The surface covered on this target, an endonuclease domain-containing protein from Chryseobacterium, combines a histidine-bearing loop, a short helical turn, and the C-terminal helix with its tail. It offers a mixture of hydrophobic, polar and charged side chains.

Target sequence: MIKKKRKLGILSEVLFWKQVRNRNFHHIDFDKQRIFGNYIVDFYVKSLGLVVEIDGESHDSKQEYDLERAKFLENLGLKIFRITDFDVKQNLSVAMNALENFIIEHWSS

The starting binder is a nanobody: QVQLQESGGGLVQAGGSLRLSCAASGNIDSLYLMGWYRQAPGKEREFVAAIGSRGSTNYADSVKGRFTISRDNAKNTVYLQMNSLKPEDTAVYYCASGAPEYWGQGTQVTVSS

The predicted pose of the binder on its target:
Amino acid sequence: MIKKKRKLGILSEVLFWKQVRNRNFHHIDFDKQRIFGNYIVDFYVKSLGLVVEIDGESHDSKQEYDLERAKFLENLGLKIFRITDFDVKQNLSVAMNALENFIIEHWSS
Amino acid sequence: QVQLQESGGGLVQAGGSLRLSCAASGNIDSLYLMGWYRQAPGKEREFVAAIGSRGSTNYADSVKGRFTISRDNAKNTVYLQMNSLKPEDTAVYYCASGAPEYWGQGTQVTVSS
Repeated sequence: MIKKKRKLGILSEVLFWKQVRNRNFHHIDFDKQRIFGNYIVDFYVKSLGLVVEIDGESHDSKQEYDLERAKFLENLGLKIFRITDFDVKQNLSVAMNALENFIIEHWSS
Repeated sequence: QVQLQESGGGLVQAGGSLRLSCAASGNIDSLYLMGWYRQAPGKEREFVAAIGSRGSTNYADSVKGRFTISRDNAKNTVYLQMNSLKPEDTAVYYCASGAPEYWGQGTQVTVSS
């Protein structure tokens, strides 16, 4: 079993999915829970090589795992955009605007 | 479905200007990311410029300071103002939308020396 944050991110994943499902966010096609190697990413955009991660509670014991995961994804050429669970729940429109800016800055890649 | 139609291409001498337009139609209610790519003969298609719904922009280094992307949301149209044109800018220019996923047919820009 390689799922690491099932319970902590469920509501935020639903809230984010409602923003992007059915091409509702800029006609971009988001996939959820895509597998890369031994890792499951929260959301993925194939045409951009973009991963969107909703980060739950941060624990010091996870830092090496998170660094290795990020290196693996970046070595595949993926761009990682991270949103906190709090921002999805409390500042969703701000988080979605930050995602748009990130996409524009990396659209050429 | 989104449909994109470019216009404004043509022949211009070096140092001149052109303004390209891209009109979007179809399911445009959520059409916020638009931009331009170009392809010269024998070369890969390359990024030129992009604009977001809030006016955020990004440009290829080769066109910064010479090209300006803008949008008119009331007309669902994106513009590329091309100034100080060089022969190296000769290409078919494509409007793009999404990530990008939707493409126009292209408009030819030819810059004579």

All structures and binding effects here are computed estimates that only experiments could confirm. Numbering runs sequentially along each chain and follows no antibody scheme. Substitutions always refer to the binder, and each mutant is built on and compared with the incumbent, the best design so far.

## Mutant 1

Problem: Is Ala96Trp + Pro100Ile predicted to improve binding to the target?

Solution: No, predicted binding is worse. Both substitutions put bulkier hydrophobic side chains into CDR3. Neither the starting design nor the mutant can be placed reliably on the target, so no contacts explain the loss.

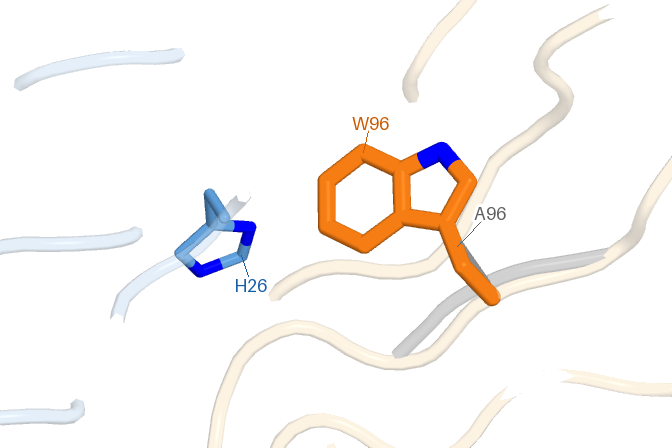
Ala96Trp near target His26, with the old binder laid onto the new pose; in close-ups the old side chain is gray, the new one orange and target residues blue. In every panel, a dashed line is a polar contact in that particular model; the discussion ignores those that don't recur across predictions.

## Mutant 2

Problem: Does Gly52Arg + Pro100Val strengthen the binder's modelled hold on the target?

Solution: No, the modelled hold weakens. CDR2 gains a long, positive side chain, and CDR3 trades proline's ring for a branched one. The binding position remains uncertain, leaving the cause unknown.

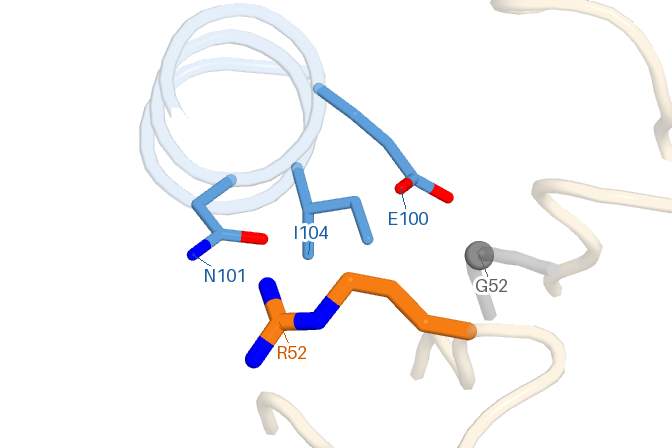
Gly52Arg with target Glu100, Asn101 and Ile104.

## Mutant 3

Problem: The Ser56Arg + Ala96Pro mutant and the incumbent are predicted to bind about equally. True or false?

Solution: False; the mutant is predicted to bind worse. Arginine adds charge to CDR2, and proline restricts the backbone at the base of CDR3. Without a dependable model of the complex, neither can be singled out.

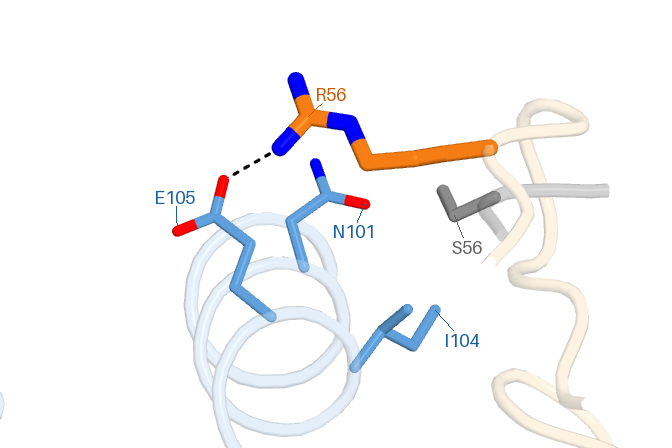
Ser56Arg with target Asn101, Ile104 and Glu105.

## Mutant 4

Problem: Leu33Phe + Gly98Asp gives a better predicted binder than the incumbent. Agree or disagree?

Solution: Disagree; its computed binding is worse. An aromatic ring enters CDR1, and an acid replaces a flexible CDR3 glycine. Again no trustworthy arrangement emerges from which to read contacts, and the starting design stays.

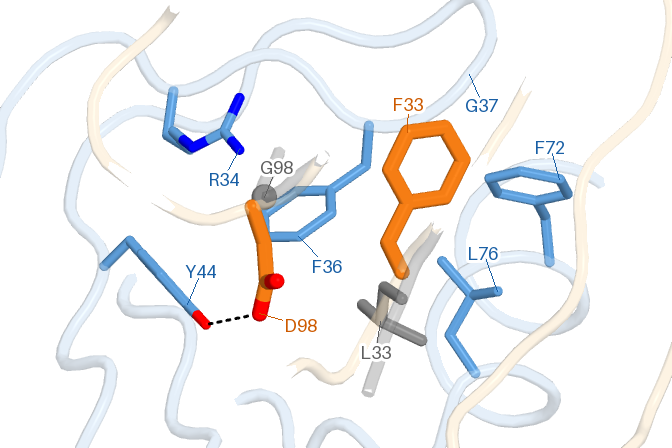
Leu33Phe + Gly98Asp, with the old binder laid onto the new pose, showing target Arg34, Phe36, Gly37, Tyr44, Phe72 and Leu76.

## Mutant 5

Problem: Would Tyr32Gly be expected to bind better or worse than the incumbent?

Solution: Far better, by prediction. With the tyrosine gone from CDR1, the nanobody takes up a well-defined position in which its Gly32 only grazes target His26 and His27. Glycine contributes little contact itself, so the likely benefit is room or backbone freedom for CDR1 to settle against the histidine loop. Tyr32Gly is carried forward.

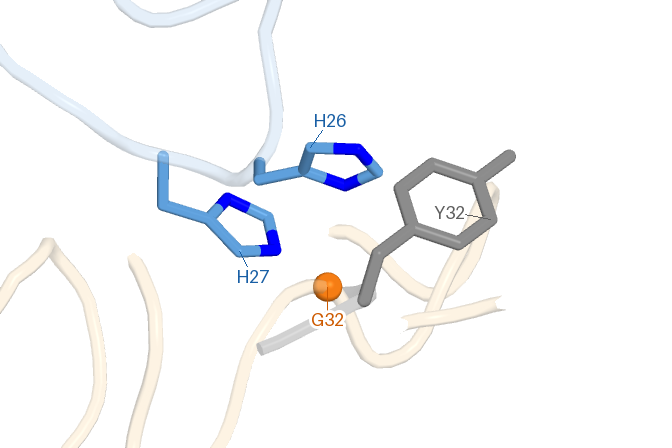
Tyr32Gly with target His26 and His27.

## Mutant 6

Problem: Does Ala99Gly + Pro100Leu improve computed binding?

Solution: Yes, computed binding improves. In CDR3, Gly99 keeps the backbone hydrogen bond to target Ser47 but gives up alanine's packing against target Ile28, Leu48 and Trp107. The binder's Pro100 only brushed target Ser47 and Trp107, whereas its leucine replacement rests against target Leu48 and Trp107. Leucine plausibly suits this hydrophobic patch, although the pair cannot show which substitution matters more. Both are kept.

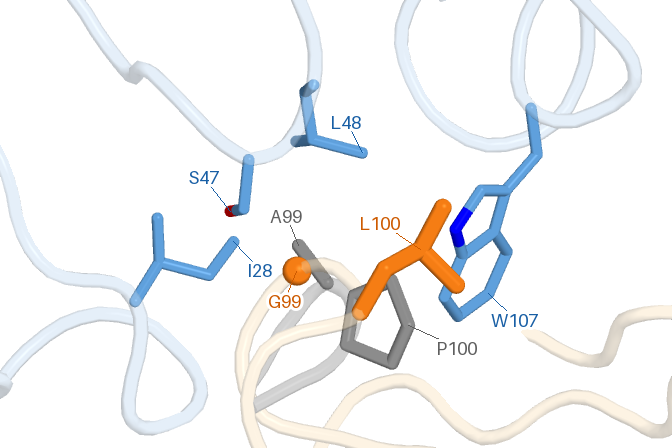
Ala99Gly + Pro100Leu with target Ile28, Ser47, Leu48 and Trp107.

## Mutant 7

Problem: Is Arg54Asn + Gly99Gln predicted to strengthen the binder's grip?

Solution: No, the predicted grip is far weaker. Arg54 in CDR2 forms a salt bridge with target Glu100 and hydrogen bonds to target Asn97 and Asn101. Asparagine still bonds to those asparagines but has no charge for the salt bridge. In CDR3, Gln99 loses the backbone bond to target Ser47. The whole binder shifts, its Leu100 leaving target Leu48 and Trp107 and its Ile28 leaving target His27. Either substitution could be responsible.

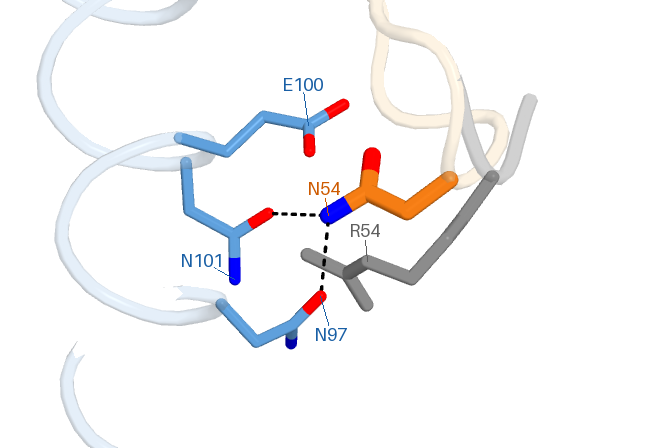
Arg54Asn with target Asn97, Glu100 and Asn101.

## Mutant 8

Problem: Ile51His + Gly52Leu leaves predicted binding about equal to the incumbent's. True or false?

Solution: False; predicted binding is far worse. In CDR2, His51 makes as little contact with target Ile104 as isoleucine did, while Leu52 packs against target Glu100 and Ile104, which glycine only skimmed. Despite some new contacts, binder Leu33 loses its packing on target Glu100, and binder Arg54 and Asn58 lose hydrogen bonds to target Glu100 and Ile104, respectively. Leucine may crowd the helix, or histidine may disturb the loop's support.

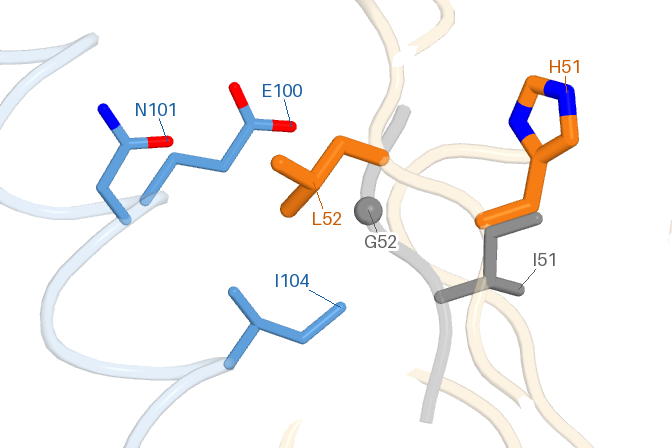
Ile51His + Gly52Leu with target Glu100, Asn101 and Ile104.

## Mutant 9

Problem: Leu33Ile + Ser56Leu makes a better modelled binder than the incumbent. Agree or disagree?

Solution: Agree, it binds better in the model. Ile33 in CDR1 retains leucine's packing against target His26, Glu100, Ile103, Ile104 and Trp107, and adds a backbone hydrogen bond to that histidine. In CDR2, Leu56 lies against target Asn101 and Ile104, which serine hardly reached. Fuller coverage of the helix may outweigh the loss of binder Arg54's backbone bond to target Glu100. Both substitutions go forward, sharing the credit.

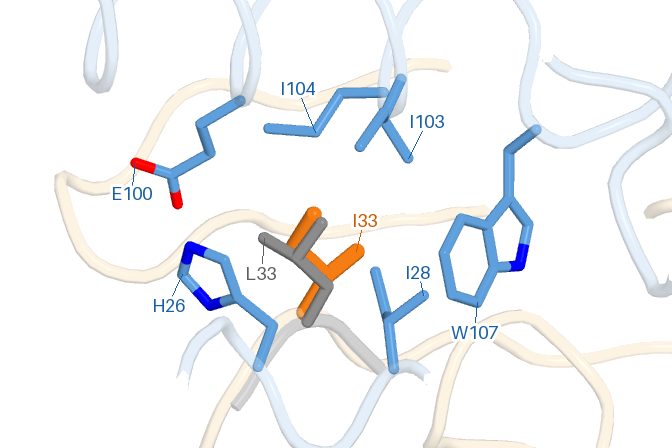
Leu33Ile with target His26, Ile28, Glu100, Ile103, Ile104 and Trp107.

## Mutant 10

Problem: Would Ile33Asn + Gly98Ser be predicted to bind better or worse than the incumbent?

Solution: Far worse, and the model no longer settles on a binding position. Binder Ile33 sat on a largely hydrophobic patch including target Ile103, Ile104 and Trp107, a poor setting for a polar amide. Binder Gly98 lay close to target His26, His27, Ile28 and Ser47, where even serine may be too large. Both explanations are inferences from the incumbent's structure.

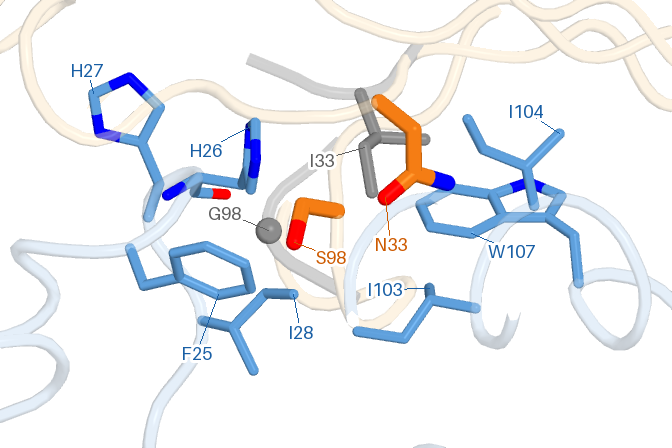
Ile33Asn + Gly98Ser laid onto the earlier design's pose, with target Phe25, His26, His27, Ile28, Ile103, Ile104 and Trp107.

## Mutant 11

Problem: Is Ile33Phe + Glu101Asp expected to improve binding?

Solution: No, binding is expected to worsen. Binder Phe33 reaches target Ile28 but loses the packing on target Glu100 and the backbone bond to target His26. Binder Ile28 and Ser30 also lose their contacts with target His27, suggesting that the ring displaces CDR1. In CDR3, Asp101 keeps the salt bridge to target Arg23 and remains near the like-charged target Asp29, but no longer packs on target Ser47. The two effects cannot be separated.

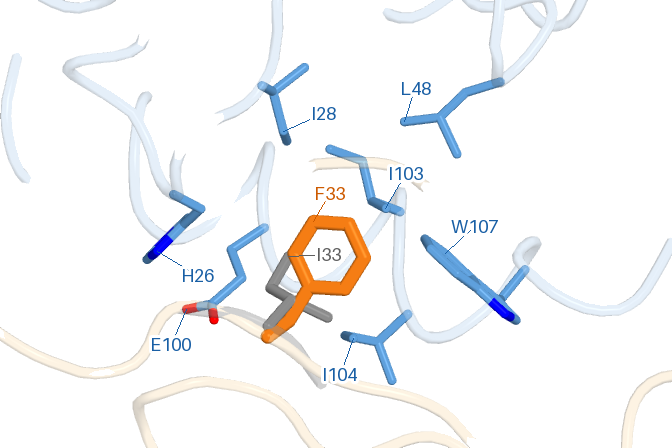
Ile33Phe with target His26, Ile28, Leu48, Glu100, Ile103, Ile104 and Trp107.

## Mutant 12

Problem: Does Gly32Phe strengthen the computed hold on the target?

Solution: No, the computed hold weakens. The ring packs against target His26, and binder Asn27 and Tyr102 pick up contacts with target His27. In exchange, binder Ile28 and Ser30 let go of target His27, and binder Ile33 loses its backbone bond to target His26. Together with the original tyrosine, this suggests that an aromatic residue here keeps CDR1 from its preferred fit.

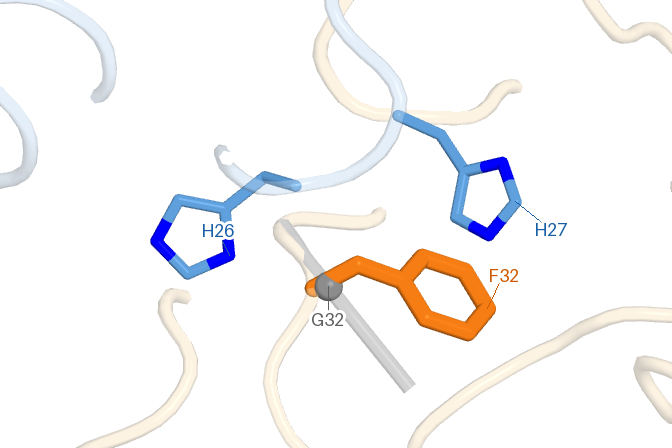
Gly32Phe with target His26 and His27.

## Mutant 13

Problem: The Gly99Arg mutant and the incumbent bind about equally in the model. True or false?

Solution: False; modelled binding is far worse. Arginine hydrogen-bonds to the backbone of target Ser47 and packs on target Leu48 and Trp107, but glycine's own backbone bond is gone. Binder Leu100 loses target Leu48, and binder Val2 loses target His27. The long, charged side chain seems to compete with its neighbour for a hydrophobic patch better suited to leucine.

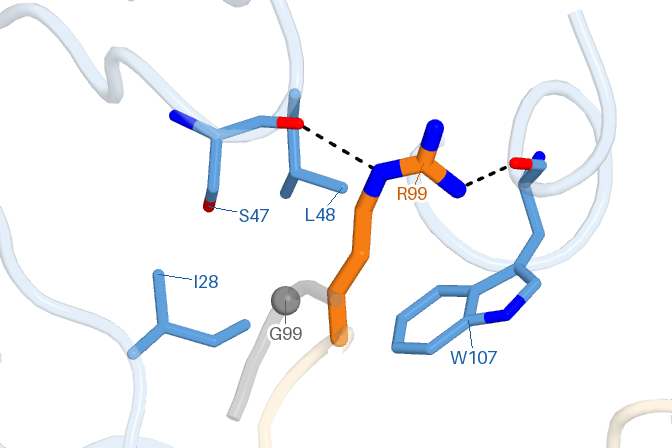
Gly99Arg with target Ile28, Ser47, Leu48 and Trp107.

## Mutant 14

Problem: Asn58Asp is a better predicted binder than the incumbent. Agree or disagree?

Solution: Disagree; it is predicted to bind worse. Asn58 in CDR2 hydrogen-bonds to the backbone of target Ile104, whereas aspartate makes only glancing contact with target Ile104, Glu105 and Ser108. Framework Phe47 of the binder also comes off target Trp107. Aspartate cannot donate a hydrogen bond to a backbone carbonyl, and its charge near target Glu105 probably adds to the cost.

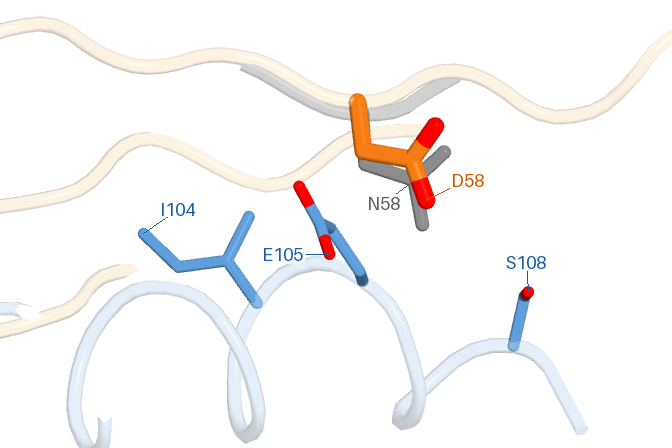
Asn58Asp with target Ile104, Glu105 and Ser108.

## Mutant 15

Problem: Would Gly35Trp be expected to bind better or worse than the incumbent?

Solution: Better, according to the prediction. Gly35, at the end of CDR1, scarcely meets target Trp107, while tryptophan packs against target Ile103. Binder Phe47 and Ala50 lose their packing on target Trp107, and binder Glu101 loses target Ser47. The contacts alone do not settle why this trade pays, but the large ring may fill a hydrophobic gap that glycine left empty. Gly35Trp joins the incumbent.

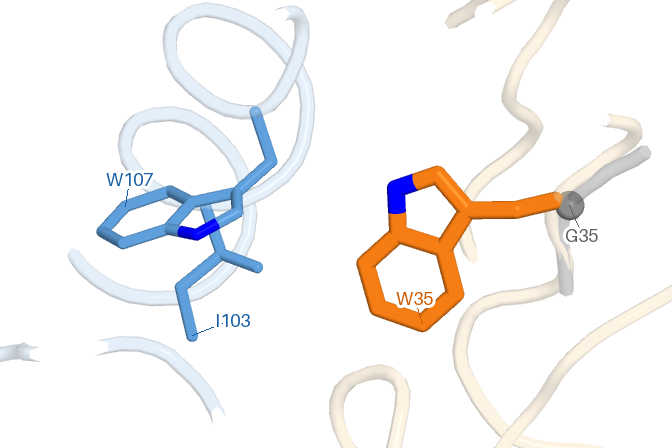
Gly35Trp with target Ile103 and Trp107.

## Mutant 16

Problem: Does Arg54Gly + Leu56Ser improve predicted binding?

Solution: No, it makes predicted binding worse. Both substitutions shrink CDR2 side chains. Gly54 gives up the salt bridge to target Glu100 and the hydrogen bonds to target Asn97 and Asn101, and Ser56 retains only slight contact with target Asn101 and Ile104. Binder Trp35 gains packing on target Ile104 and Trp107, but this apparently cannot offset the combined loss along the helix.

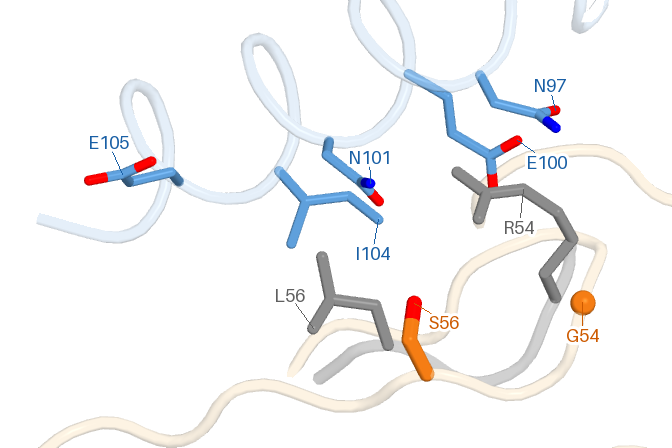
Arg54Gly + Leu56Ser with target Asn97, Glu100, Asn101, Ile104 and Glu105.

## Mutant 17

Problem: Is Gly99Ala expected to strengthen the binder's hold?

Solution: No, the hold is expected to weaken. The restored CDR3 alanine keeps the backbone bond to target Ser47 and adds packing against target Ile28 and Leu48. However, binder Ile33 loses its backbone bond to target His26, and binder Asn58 switches its hydrogen bond from target Ile104 to Ser108. Even a methyl group may nudge the binder out of place, consistent with the poorer predictions for arginine and, in a pair, glutamine.

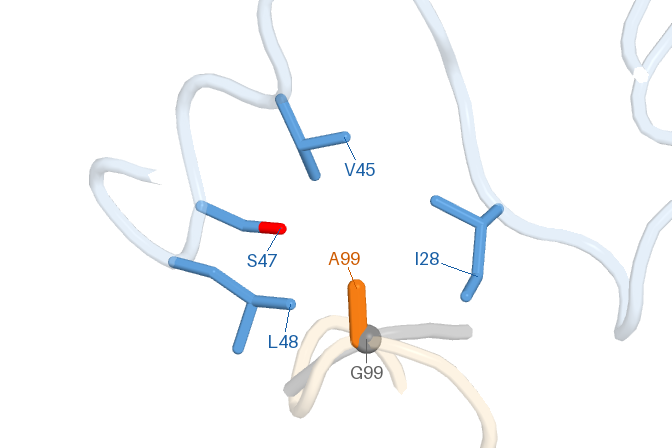
Gly99Ala with target Ile28, Val45, Ser47 and Leu48.

## Mutant 18

Problem: Ile33Phe + Arg54Leu and the incumbent have about equal computed binding. True or false?

Solution: False; the mutant's computed binding is far worse. Binder Phe33 extends its packing to target Phe25 and Ile28 but again lacks the backbone bond to target His26. Binder Leu54 makes only a backbone hydrogen bond to target Glu100, losing arginine's salt bridge and its bonds to target Asn97 and Asn101. Binder Leu100 also leaves target Trp107. Extra hydrophobic contact seems a poor exchange for these polar interactions, though either substitution could dominate.

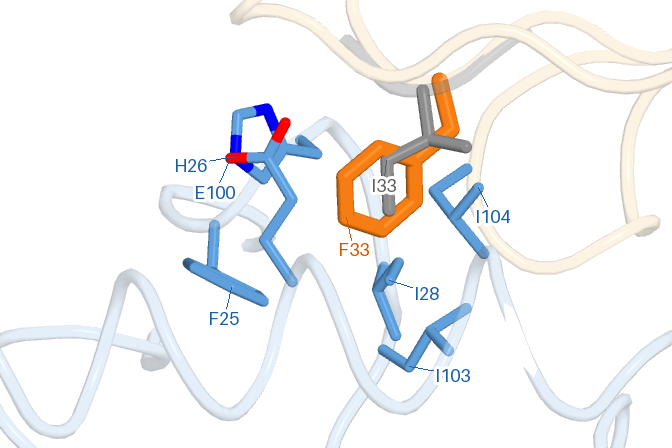
Ile33Phe with target Phe25, His26, Ile28, Glu100, Ile103 and Ile104.

## Mutant 19

Problem: Gly52Asn + Gly98Leu yields a better predicted binder than the incumbent. Agree or disagree?

Solution: Disagree; predicted binding is far worse, with no reliable placement on the target. In the incumbent, Gly52 in CDR2 skims target Glu100 and Ile104, and Gly98 in CDR3 skims target His26, His27, Ile28 and Ser47. Side chains at these positions may prevent close approach or strain the loops. Every replacement of either glycine fares worse, but always alongside another substitution.

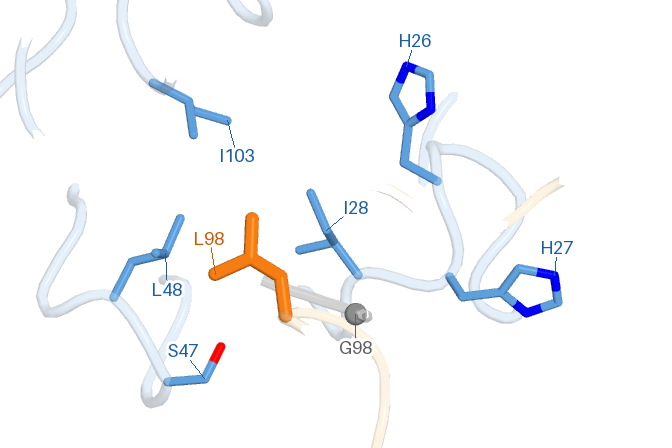
Gly98Leu with target His26, His27, Ile28, Ser47, Leu48 and Ile103.

## The resulting design

The best design overall is mutant 15, carrying Tyr32Gly + Leu33Ile + Gly35Trp + Ser56Leu + Ala99Gly + Pro100Leu. It is predicted to bind far better than the start, with a confidently modelled interface.

Final sequence: QVQLQESGGGLVQAGGSLRLSCAASGNIDSLGIMWWYRQAPGKEREFVAAIGSRGLTNYADSVKGRFTISRDNAKNTVYLQMNSLKPEDTAVYYCASGGLEYWGQGTQVTVSS

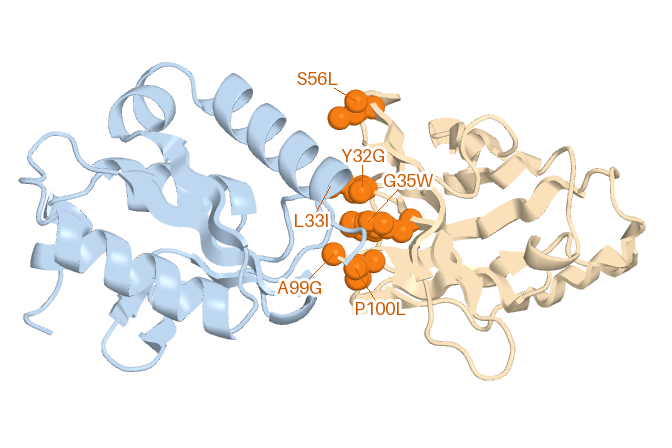
The whole final complex, with the target pale blue, the binder pale orange and side chains that differ from the start as orange spheres.

## What this target wants

The predictions favor hydrophobic side chains over the target's C-terminal helix and the adjoining patch. Binder Ile33 spans target His26, Ile103 and Ile104, binder Trp35 covers target Ile103, binder Leu56 meets target Asn101 and Ile104, and binder Leu100 rests on target Leu48 and Trp107. Of these, only Trp35 is tested alone.

Around that core, they favor matched polar partners: a long, positive Arg54 for target Glu100, Asn97 and Asn101, and a neutral hydrogen-bond donor, Asn58, for the backbone of target Ile104. In the final model, binder Ser53 also bonds to target Glu100, and binder Glu101 and Tyr102 engage target Arg23.

Where the binder's loops approach the target's histidines and Ser47, the predictions favor glycine, most clearly at binder positions 32 and 99. Glycine also looks preferable at 52 and 98, on evidence from pairs only. They argue against an aromatic ring at binder position 32, an acid at 58, and even alanine at 99, and less firmly against phenylalanine or asparagine at 33 and removal of the charge at 54. Added packing often fails to improve predicted binding when it comes with the loss of existing hydrogen bonds.